# Substitutions in a minibinder against a NUDIX domain-containing protein

The target is a NUDIX domain-containing protein from Candidatus Nanohaloarchaea.

Target sequence: MADFYLAANALIKEDGKYLMVQEGKEHVKGTYNIPGGGVEHGENPVEAVKREVMEETGLEVTSIDGLIGVFNSYSSKDGHPVIVHVFSCQVEDKEPEPQKDEEILEAEFKDPDNIQRDKLRNDIVERAIRLKSKESLLPVESFEEYRHPYMDSEPTPD

Starting binder sequence: GPLRKKIIKPVVKIRVKKGEDINAALKKLEGEKKEAEKLAKKLKADESKIKITPRPPSPLEDDDIAWIVVLIVRIKQTVPADAN

A model of the two together, with the target as the first chain:
Amino acid sequence: MADFYLAANALIKEDGKYLMVQEGKEHVKGTYNIPGGGVEHGENPVEAVKREVMEETGLEVTSIDGLIGVFNSYSSKDGHPVIVHVFSCQVEDKEPEPQKDEEILEAEFKDPDNIQRDKLRNDIVERAIRLKSKESLLPVESFEEYRHPYMDSEPTPD
Amino acid sequence: GPLRKKIIKPVVKIRVKKGEDINAALKKLEGEKKEAEKLAKKLKADESKIKITPRPPSPLEDDDIAWIVVLIVRIKQTVPADAN
């Protein structure tokens, strides 16, 4: 089966710095990434990015400026291809309040140019910054879709 | 009780492994929800949203995760920025 998984991540800039989360998963522990994660059943990538920013940083997304780009990646768990949507987002004006646990060690605004390359989770943050500086953003309305009732309400049966 | 600094987290997330009891996670978060509700009432919040959501994991979660259970706490006041 050809499985392509979807992820959504947020590029959030304030005062020349970007909102970053420090990964806690064993194979990437201590590296920084932009907040985000897997698109879940019953949501689109816009919904996913808003949820992930809240869950990883405690900050509410107040607006989405647009889609910066779509990036190929792979799950570090099992090598499945992952399609990463990166959105330019705005958040409420307050300090991040992450739930620090095994998966998220820290959330903070950082300048990625001051992060050593081997402390960055991957090159997506750098490529997204470059692409945003050179290209118009795509509007997010293309991600609107009919909400399927069964997918929102059904837990996994035992 | 005596004066203590209380911190209500905006998000509490529990990953429930296959074979574990999801109801134990829900019960723990119900306790946290009740504490958040008491704080909202004490603060005379203009608006609050305090919600527990169980949901299945995305495929990017570890294979042994059966459920994700999240408590989200939002408490809004008329004078929000300076209150601590």

All structures and binding outcomes here are computed predictions, not measurements.

## Trial 1: Leu60→Arg

Next to the starting design, the Leu60→Arg variant is predicted to bind far worse. Leu60, in a binder loop, rests against target Tyr5 and Gly38, whereas with arginine the binder cannot be placed confidently. A long, charged side chain probably fits this largely nonpolar spot poorly.

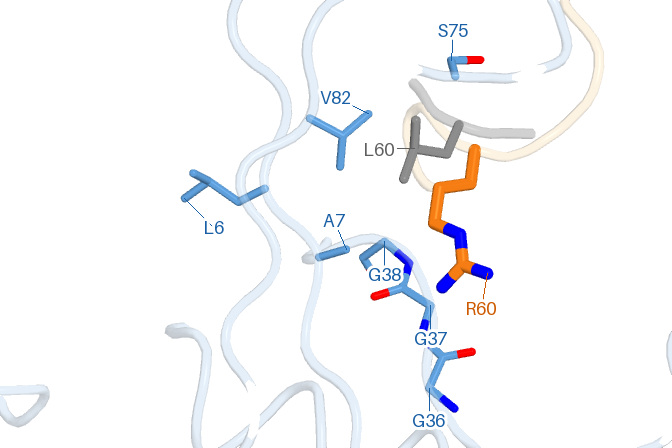
Leu60→Arg overlaid on the earlier pose near Ala7, Gly38 and Val82, with the old side chain gray, the new one orange and target residues blue. Here and below, any dashes link polar atoms that lie close in one sampled model; only those that persist from model to model count as bonds in the text.

## Trial 2: Ser58→Ile

With Ser58→Ile, binding is expected to fall sharply. Ser58, in the same binder loop, lies against target Gly38 and Glu40, and the variant has no reliable binding mode. A bulky, branched side chain may be too large for so close an approach to the target backbone.

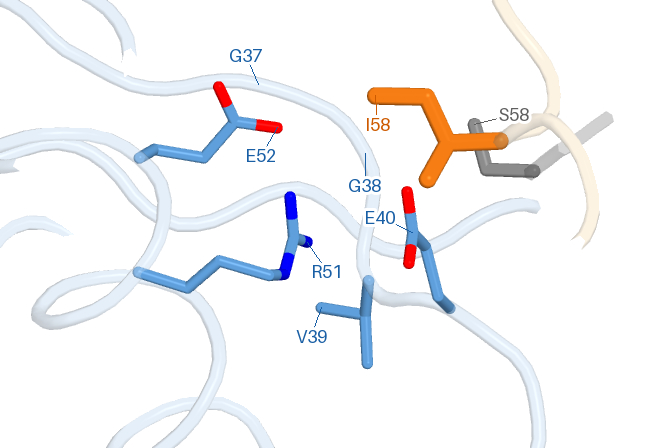
Ser58→Ile overlaid on the earlier pose near target Gly38 and Glu40.

## Trial 3: Lys13→Trp

In silico, Lys13→Trp looks like a major downgrade. On the binder's first strand, Lys13 forms a salt bridge with target Glu55 and a backbone hydrogen bond to target Gln99. Tryptophan leaves the complex uncertain, plausibly because it replaces a flexible cation with a large neutral ring.

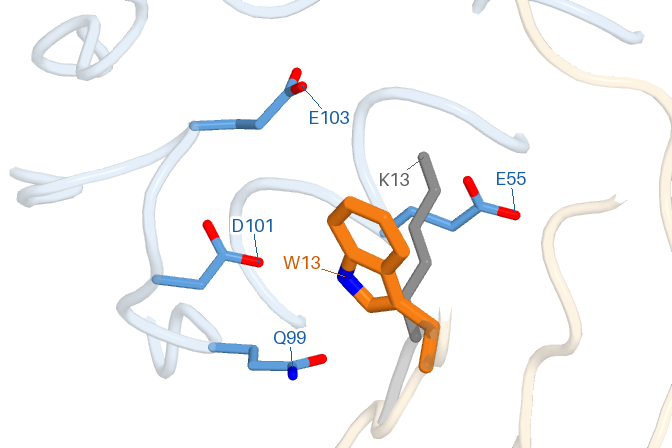
Lys13→Trp overlaid on the earlier pose near target Glu55 and Gln99.

## Trial 4: Arg74→Glu

The Arg74→Glu variant is predicted to bind far less well than the best design so far. Arg74, on the binder's third strand, touches target Met54 and pairs with target Glu60. No dependable pose emerges with glutamate, which would turn that attraction into repulsion.

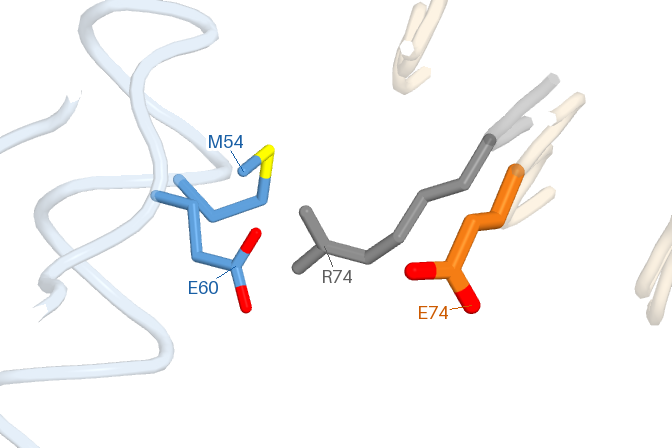
Arg74→Glu with target Met54 and Glu60.

## Trial 5: Leu60→Glu

Binding is expected to decrease greatly with Leu60→Glu. Leucine's contacts with target Tyr5 and Gly38 give way to an uncertain placement of the whole binder. Both charge signs fare badly here, suggesting that the site disfavors burying any charge.

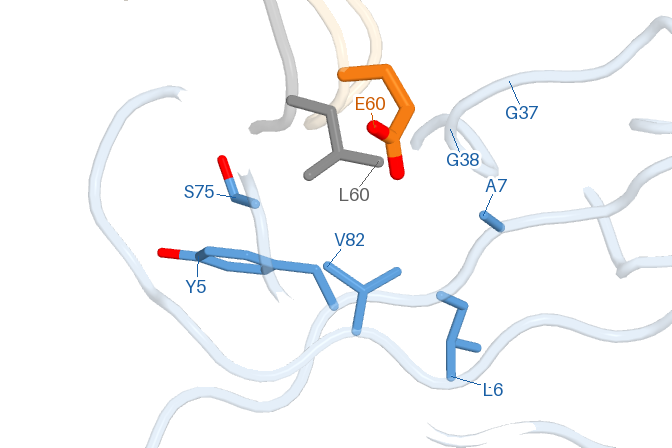
Leu60→Glu overlaid on the earlier pose near target Tyr5, Gly38 and Val82.

## Trial 6: Arg55→Lys

Modelling marks Arg55→Lys as a large step down. From the binder's second strand, Arg55 forms salt bridges with target Glu40 and Glu55, despite the like charge of target Arg51 nearby. Lysine keeps the charge but yields no convincing complex, so arginine's reach and broad guanidinium group may be needed to span these carboxylates.

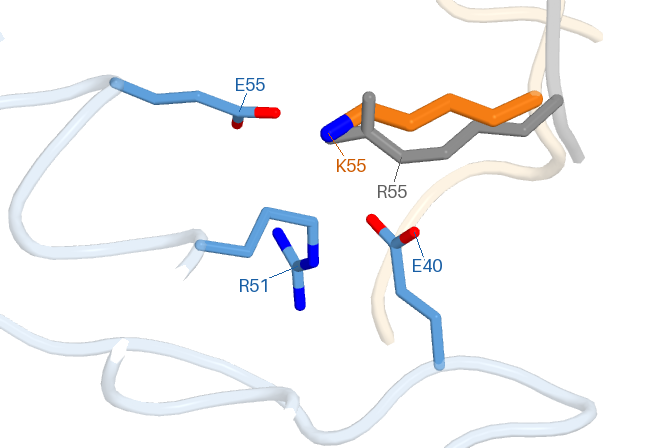
Arg55→Lys overlaid on the earlier pose near target Glu40, Arg51 and Glu55.

## Trial 7: Pro54→Val

Compared with the best design so far, the Pro54→Val variant is predicted to bind better. Neither residue makes steady contact with the target from this position on the second strand, but neighboring binder Arg55 now leans against target Arg51. Valine suits a β-strand better than proline and may steady this segment. The substitution is carried forward.

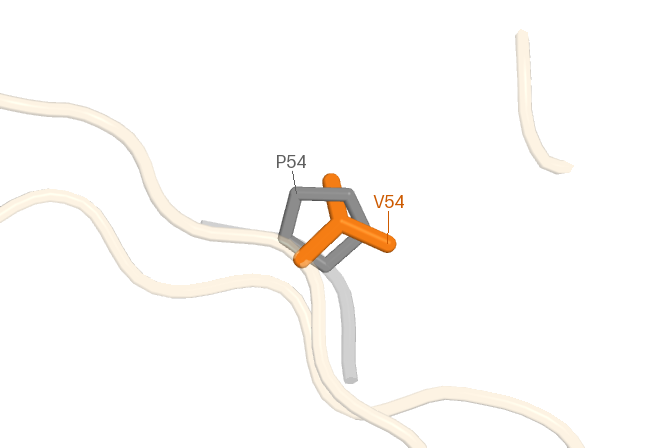
Pro54→Val, with no target residue close enough to draw.

## Trial 8: Arg15→Thr

With Arg15→Thr added, binding is expected to drop steeply. Arg15 extends from the binder's first strand to target Glu103, and the threonine variant cannot be positioned with confidence. A short, neutral side chain probably lacks the reach and charge to engage this acidic loop.

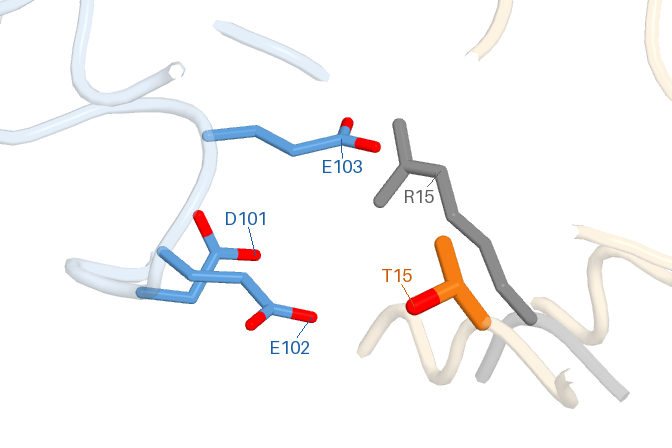
Arg15→Thr with target Asp101, Glu102 and Glu103.

## Trial 9: Asp62→Glu

In the model, Asp62→Glu looks like a wash. Asp62, in the binder loop, sits near the like charge of target Glu103. The longer glutamate touches target Lys77 instead, while binder Arg55 loses its contact with target Arg51. These changes may offset each other, and Asp62 is retained.

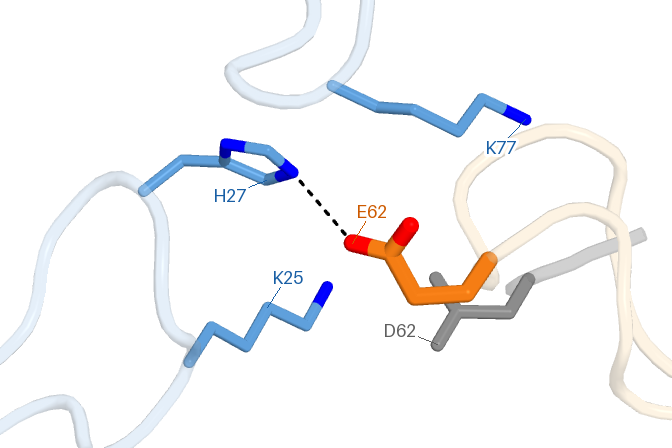
Asp62→Glu with target Lys25, His27 and Lys77.

## Trial 10: Arg55→Gln

Against the best design so far, the Arg55→Gln variant is predicted to bind much worse, with no trustworthy pose. Glutamine can donate hydrogen bonds but cannot reproduce arginine's salt bridges to target Glu40 and Glu55. Any relief of repulsion from target Arg51 appears insufficient to compensate.

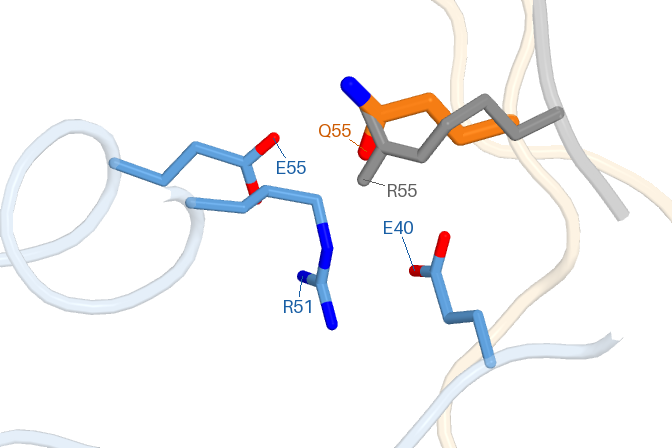
Arg55→Gln overlaid on the earlier pose near target Glu40, Arg51 and Glu55.

## Trial 11: Arg74→Val

Binding is expected to decrease with Arg74→Val. In the best design so far, Arg74 rests on target Met54, hydrogen-bonds to the backbone of target Gly58 and pairs with target Glu92. Valine only grazes target Met54 and Glu60, and binder Arg55 loses contact with target Arg51. Unlike glutamate, valine still gives a defined complex, consistent with removing the positive charge costing less than reversing it.

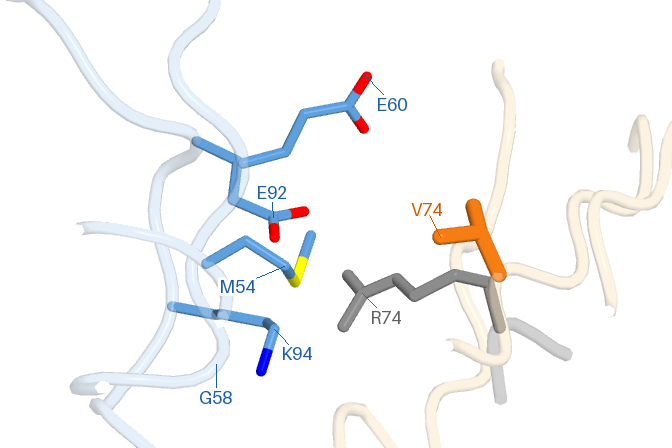
Arg74→Val with target Met54, Gly58, Glu60 and Glu92.

## Trial 12: Arg55→Val

Computationally, Arg55→Val is a severe downgrade. Valine can form no salt bridge with target Glu40 or Glu55, and the binder's placement becomes uncertain. Together with lysine and glutamine, this points to a need for arginine's shape as well as its charge.

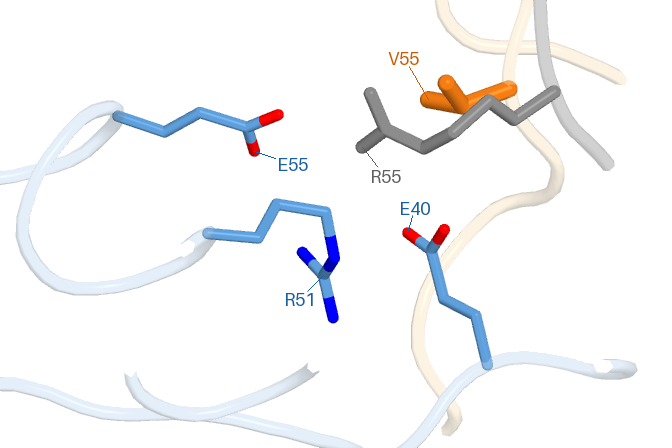
Arg55→Val overlaid on the earlier pose near target Glu40, Arg51 and Glu55.

## Trial 13: Lys13→Tyr

The Lys13→Tyr variant is predicted to bind far worse than the best design so far. Lysine's salt bridge with target Glu55 and backbone hydrogen bond to target Gln99 give way to an unresolved binding mode. As with tryptophan, lost charge, added bulk or both could be responsible.

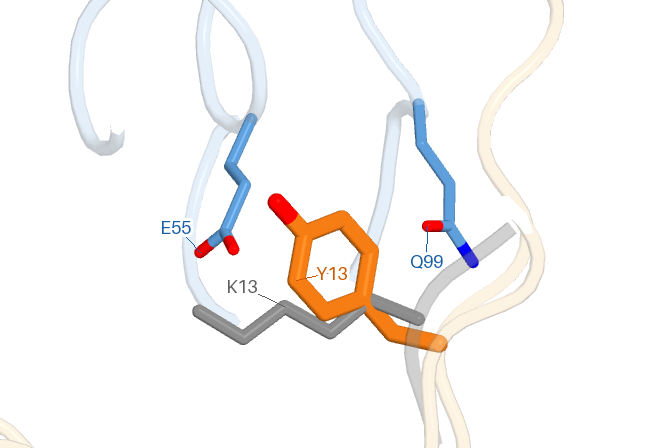
Lys13→Tyr overlaid on the earlier pose near target Glu55 and Gln99.

## Trial 14: Glu37→Ile

With Glu37→Ile, binding is expected to increase. This position in the binder's first helix has no steady target contact before or after, so the effect is presumably indirect. Binder Ile7 now meets target Asp93, while binder Lys9 gains a salt bridge to that aspartate and a hydrogen bond to the backbone of target Glu95.

Binder Pro10 loosens from target Glu97, binder Arg55 loses contact with target Arg51, and binder Arg74 is no longer near the like charge of target Lys94. The contacts do not show how isoleucine causes these shifts. It is carried forward alongside Val54.

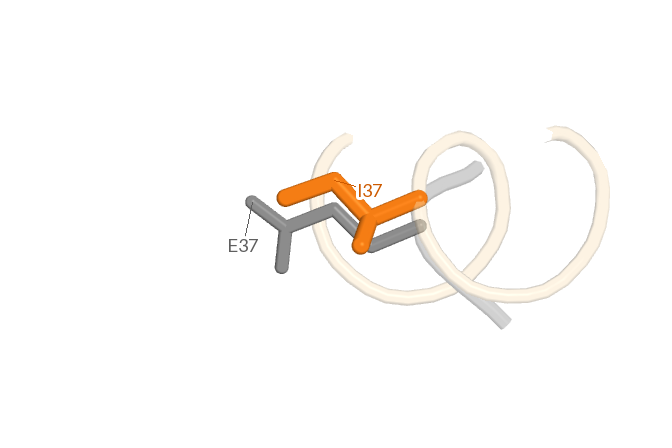
Glu37→Ile, with no target residue close enough to draw.

## Trial 15: Pro10→Glu

In silico, Pro10→Glu looks like an upgrade. Pro10, on the binder's first strand, only brushes target Glu97, whereas glutamate lies against target Lys100. Binder Val12 also gains contact with Lys100 and binder Lys13 settles against target Glu55, although binder Arg74 loses a salt bridge with target Glu60. Removing proline may regularize the strand, and a negative charge may suit the neighboring lysine. Glu10 joins the best design so far.

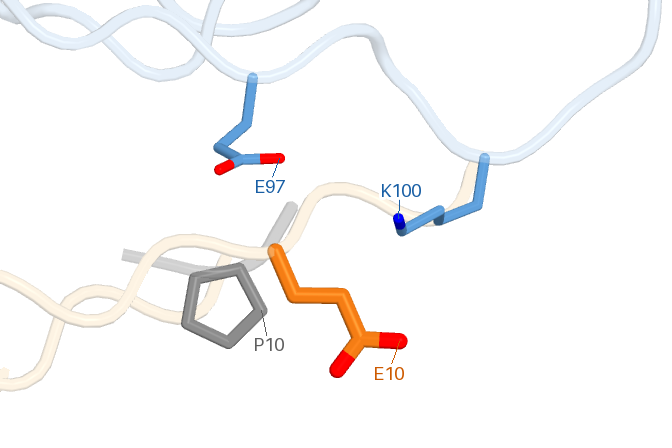
Pro10→Glu with target Glu97 and Lys100.

## Trial 16: Leu60→Ile

Next to the best design so far, the Leu60→Ile variant is predicted to bind far worse. Leucine at this stage touches target Tyr5, Gly38 and Val82, but isoleucine keeps only Tyr5. Elsewhere, binder Ile7 and Lys9 trade target Asp93 for Lys94 and Glu97, respectively, Lys9 leaves target Leu59, and binder Arg74 regains target Glu60. Hydrophobicity alone seems insufficient: branching closer to the backbone probably keeps isoleucine from filling the site.

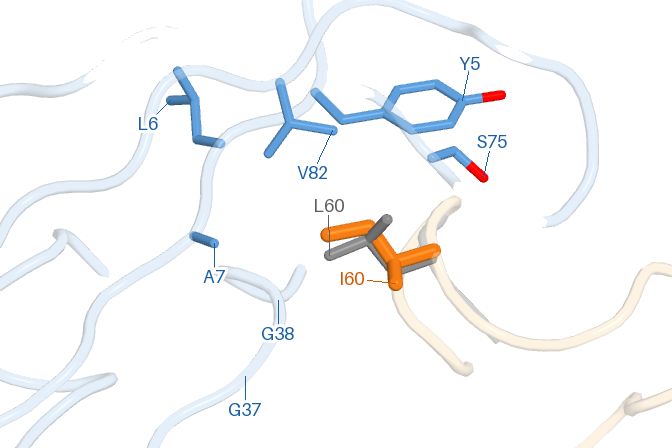
Leu60→Ile with target Tyr5, Gly38 and Val82.

## Trial 17: Leu60→Asp

Binding is expected to decline sharply with Leu60→Asp, and no reliable complex is obtained. Aspartate branches at the same carbon as leucine but would bring a charge up against target Tyr5, Gly38 and Val82. The site appears to need leucine's shape and nonpolar character together.

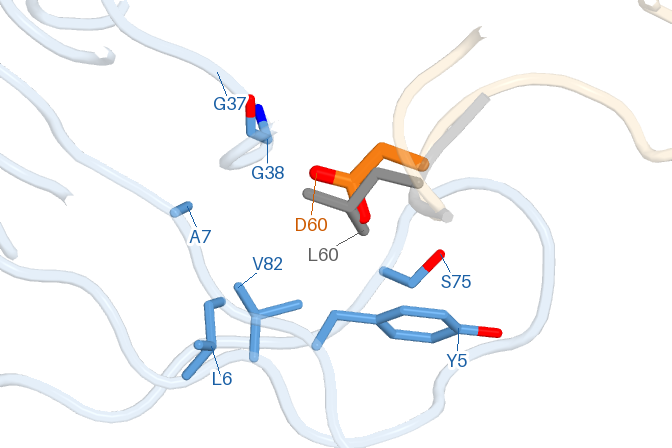
Leu60→Asp overlaid on the earlier pose near target Tyr5, Gly38 and Val82.

## Trial 18: Lys49→Gly

Modelling puts Lys49→Gly about level with the best design so far. Neither residue steadily contacts the target from this part of the binder's second strand, which may explain the tolerance. Binder Arg74 regains its salt bridge with target Glu60, while binder Val11 loses contact with target Gln99. Lys49 is retained.

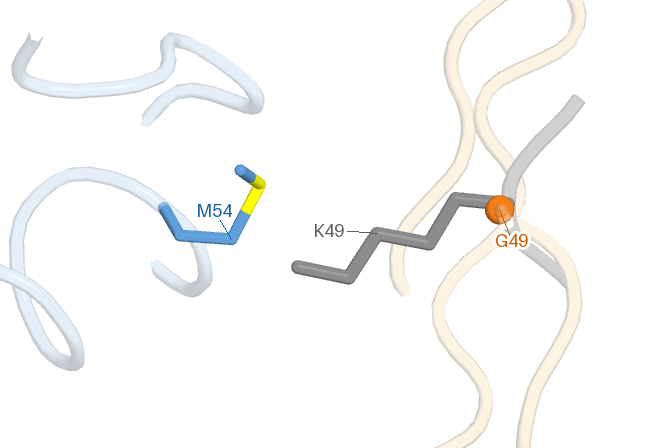
Lys49→Gly with target Met54.

## Pro54→Val, Glu37→Ile and Pro10→Glu together

The overall best design, from trial 15, carries these three substitutions. Its interface is modelled with confidence, and it is predicted to bind far better than the starting design.

Final binder sequence: GPLRKKIIKEVVKIRVKKGEDINAALKKLEGEKKEAIKLAKKLKADESKIKITVRPPSPLEDDDIAWIVVLIVRIKQTVPADAN

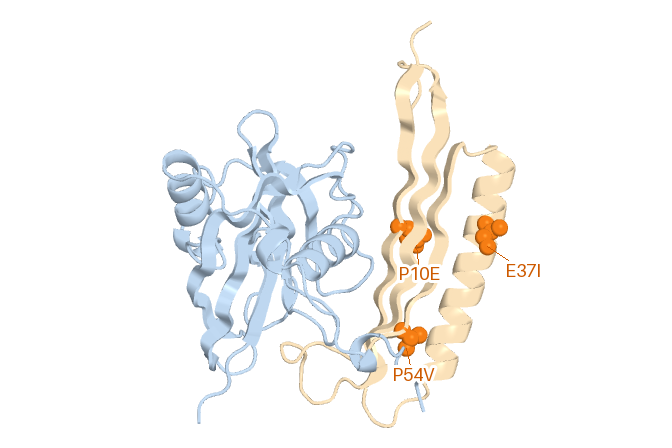
The final complex, with the target pale blue, the binder pale orange and side chains that differ from the start as orange spheres.

## What the target wants from a binder

The predictions favor long, positively charged side chains facing the target's acidic surface. In the final model, binder Arg55 pairs with target Glu40 and Glu55, Lys13 with Glu55, Arg15 with Asp101, and Lys9 and Arg74 with Asp93. Every replacement tried at positions 13, 15, 55 and 74 lowers predicted binding, even lysine at 55.

In the binder loop, the models favor leucine at 60, against target Tyr5, Gly38 and Val82, and a small serine at 58. Charged residues or isoleucine at 60, and isoleucine at 58, are best avoided. Acidic residues appear to suit places beside target lysines: binder Glu10 meets Lys100, Asp62 meets Lys25 and Asp63 meets Lys77.

The predicted gains come from replacing the strand prolines at 10 and 54 and placing isoleucine at helix position 37. Positions 37 and 54 make no steady target contact, so the predictions favor preserving the key charged and nonpolar contacts while refining the scaffold that presents them.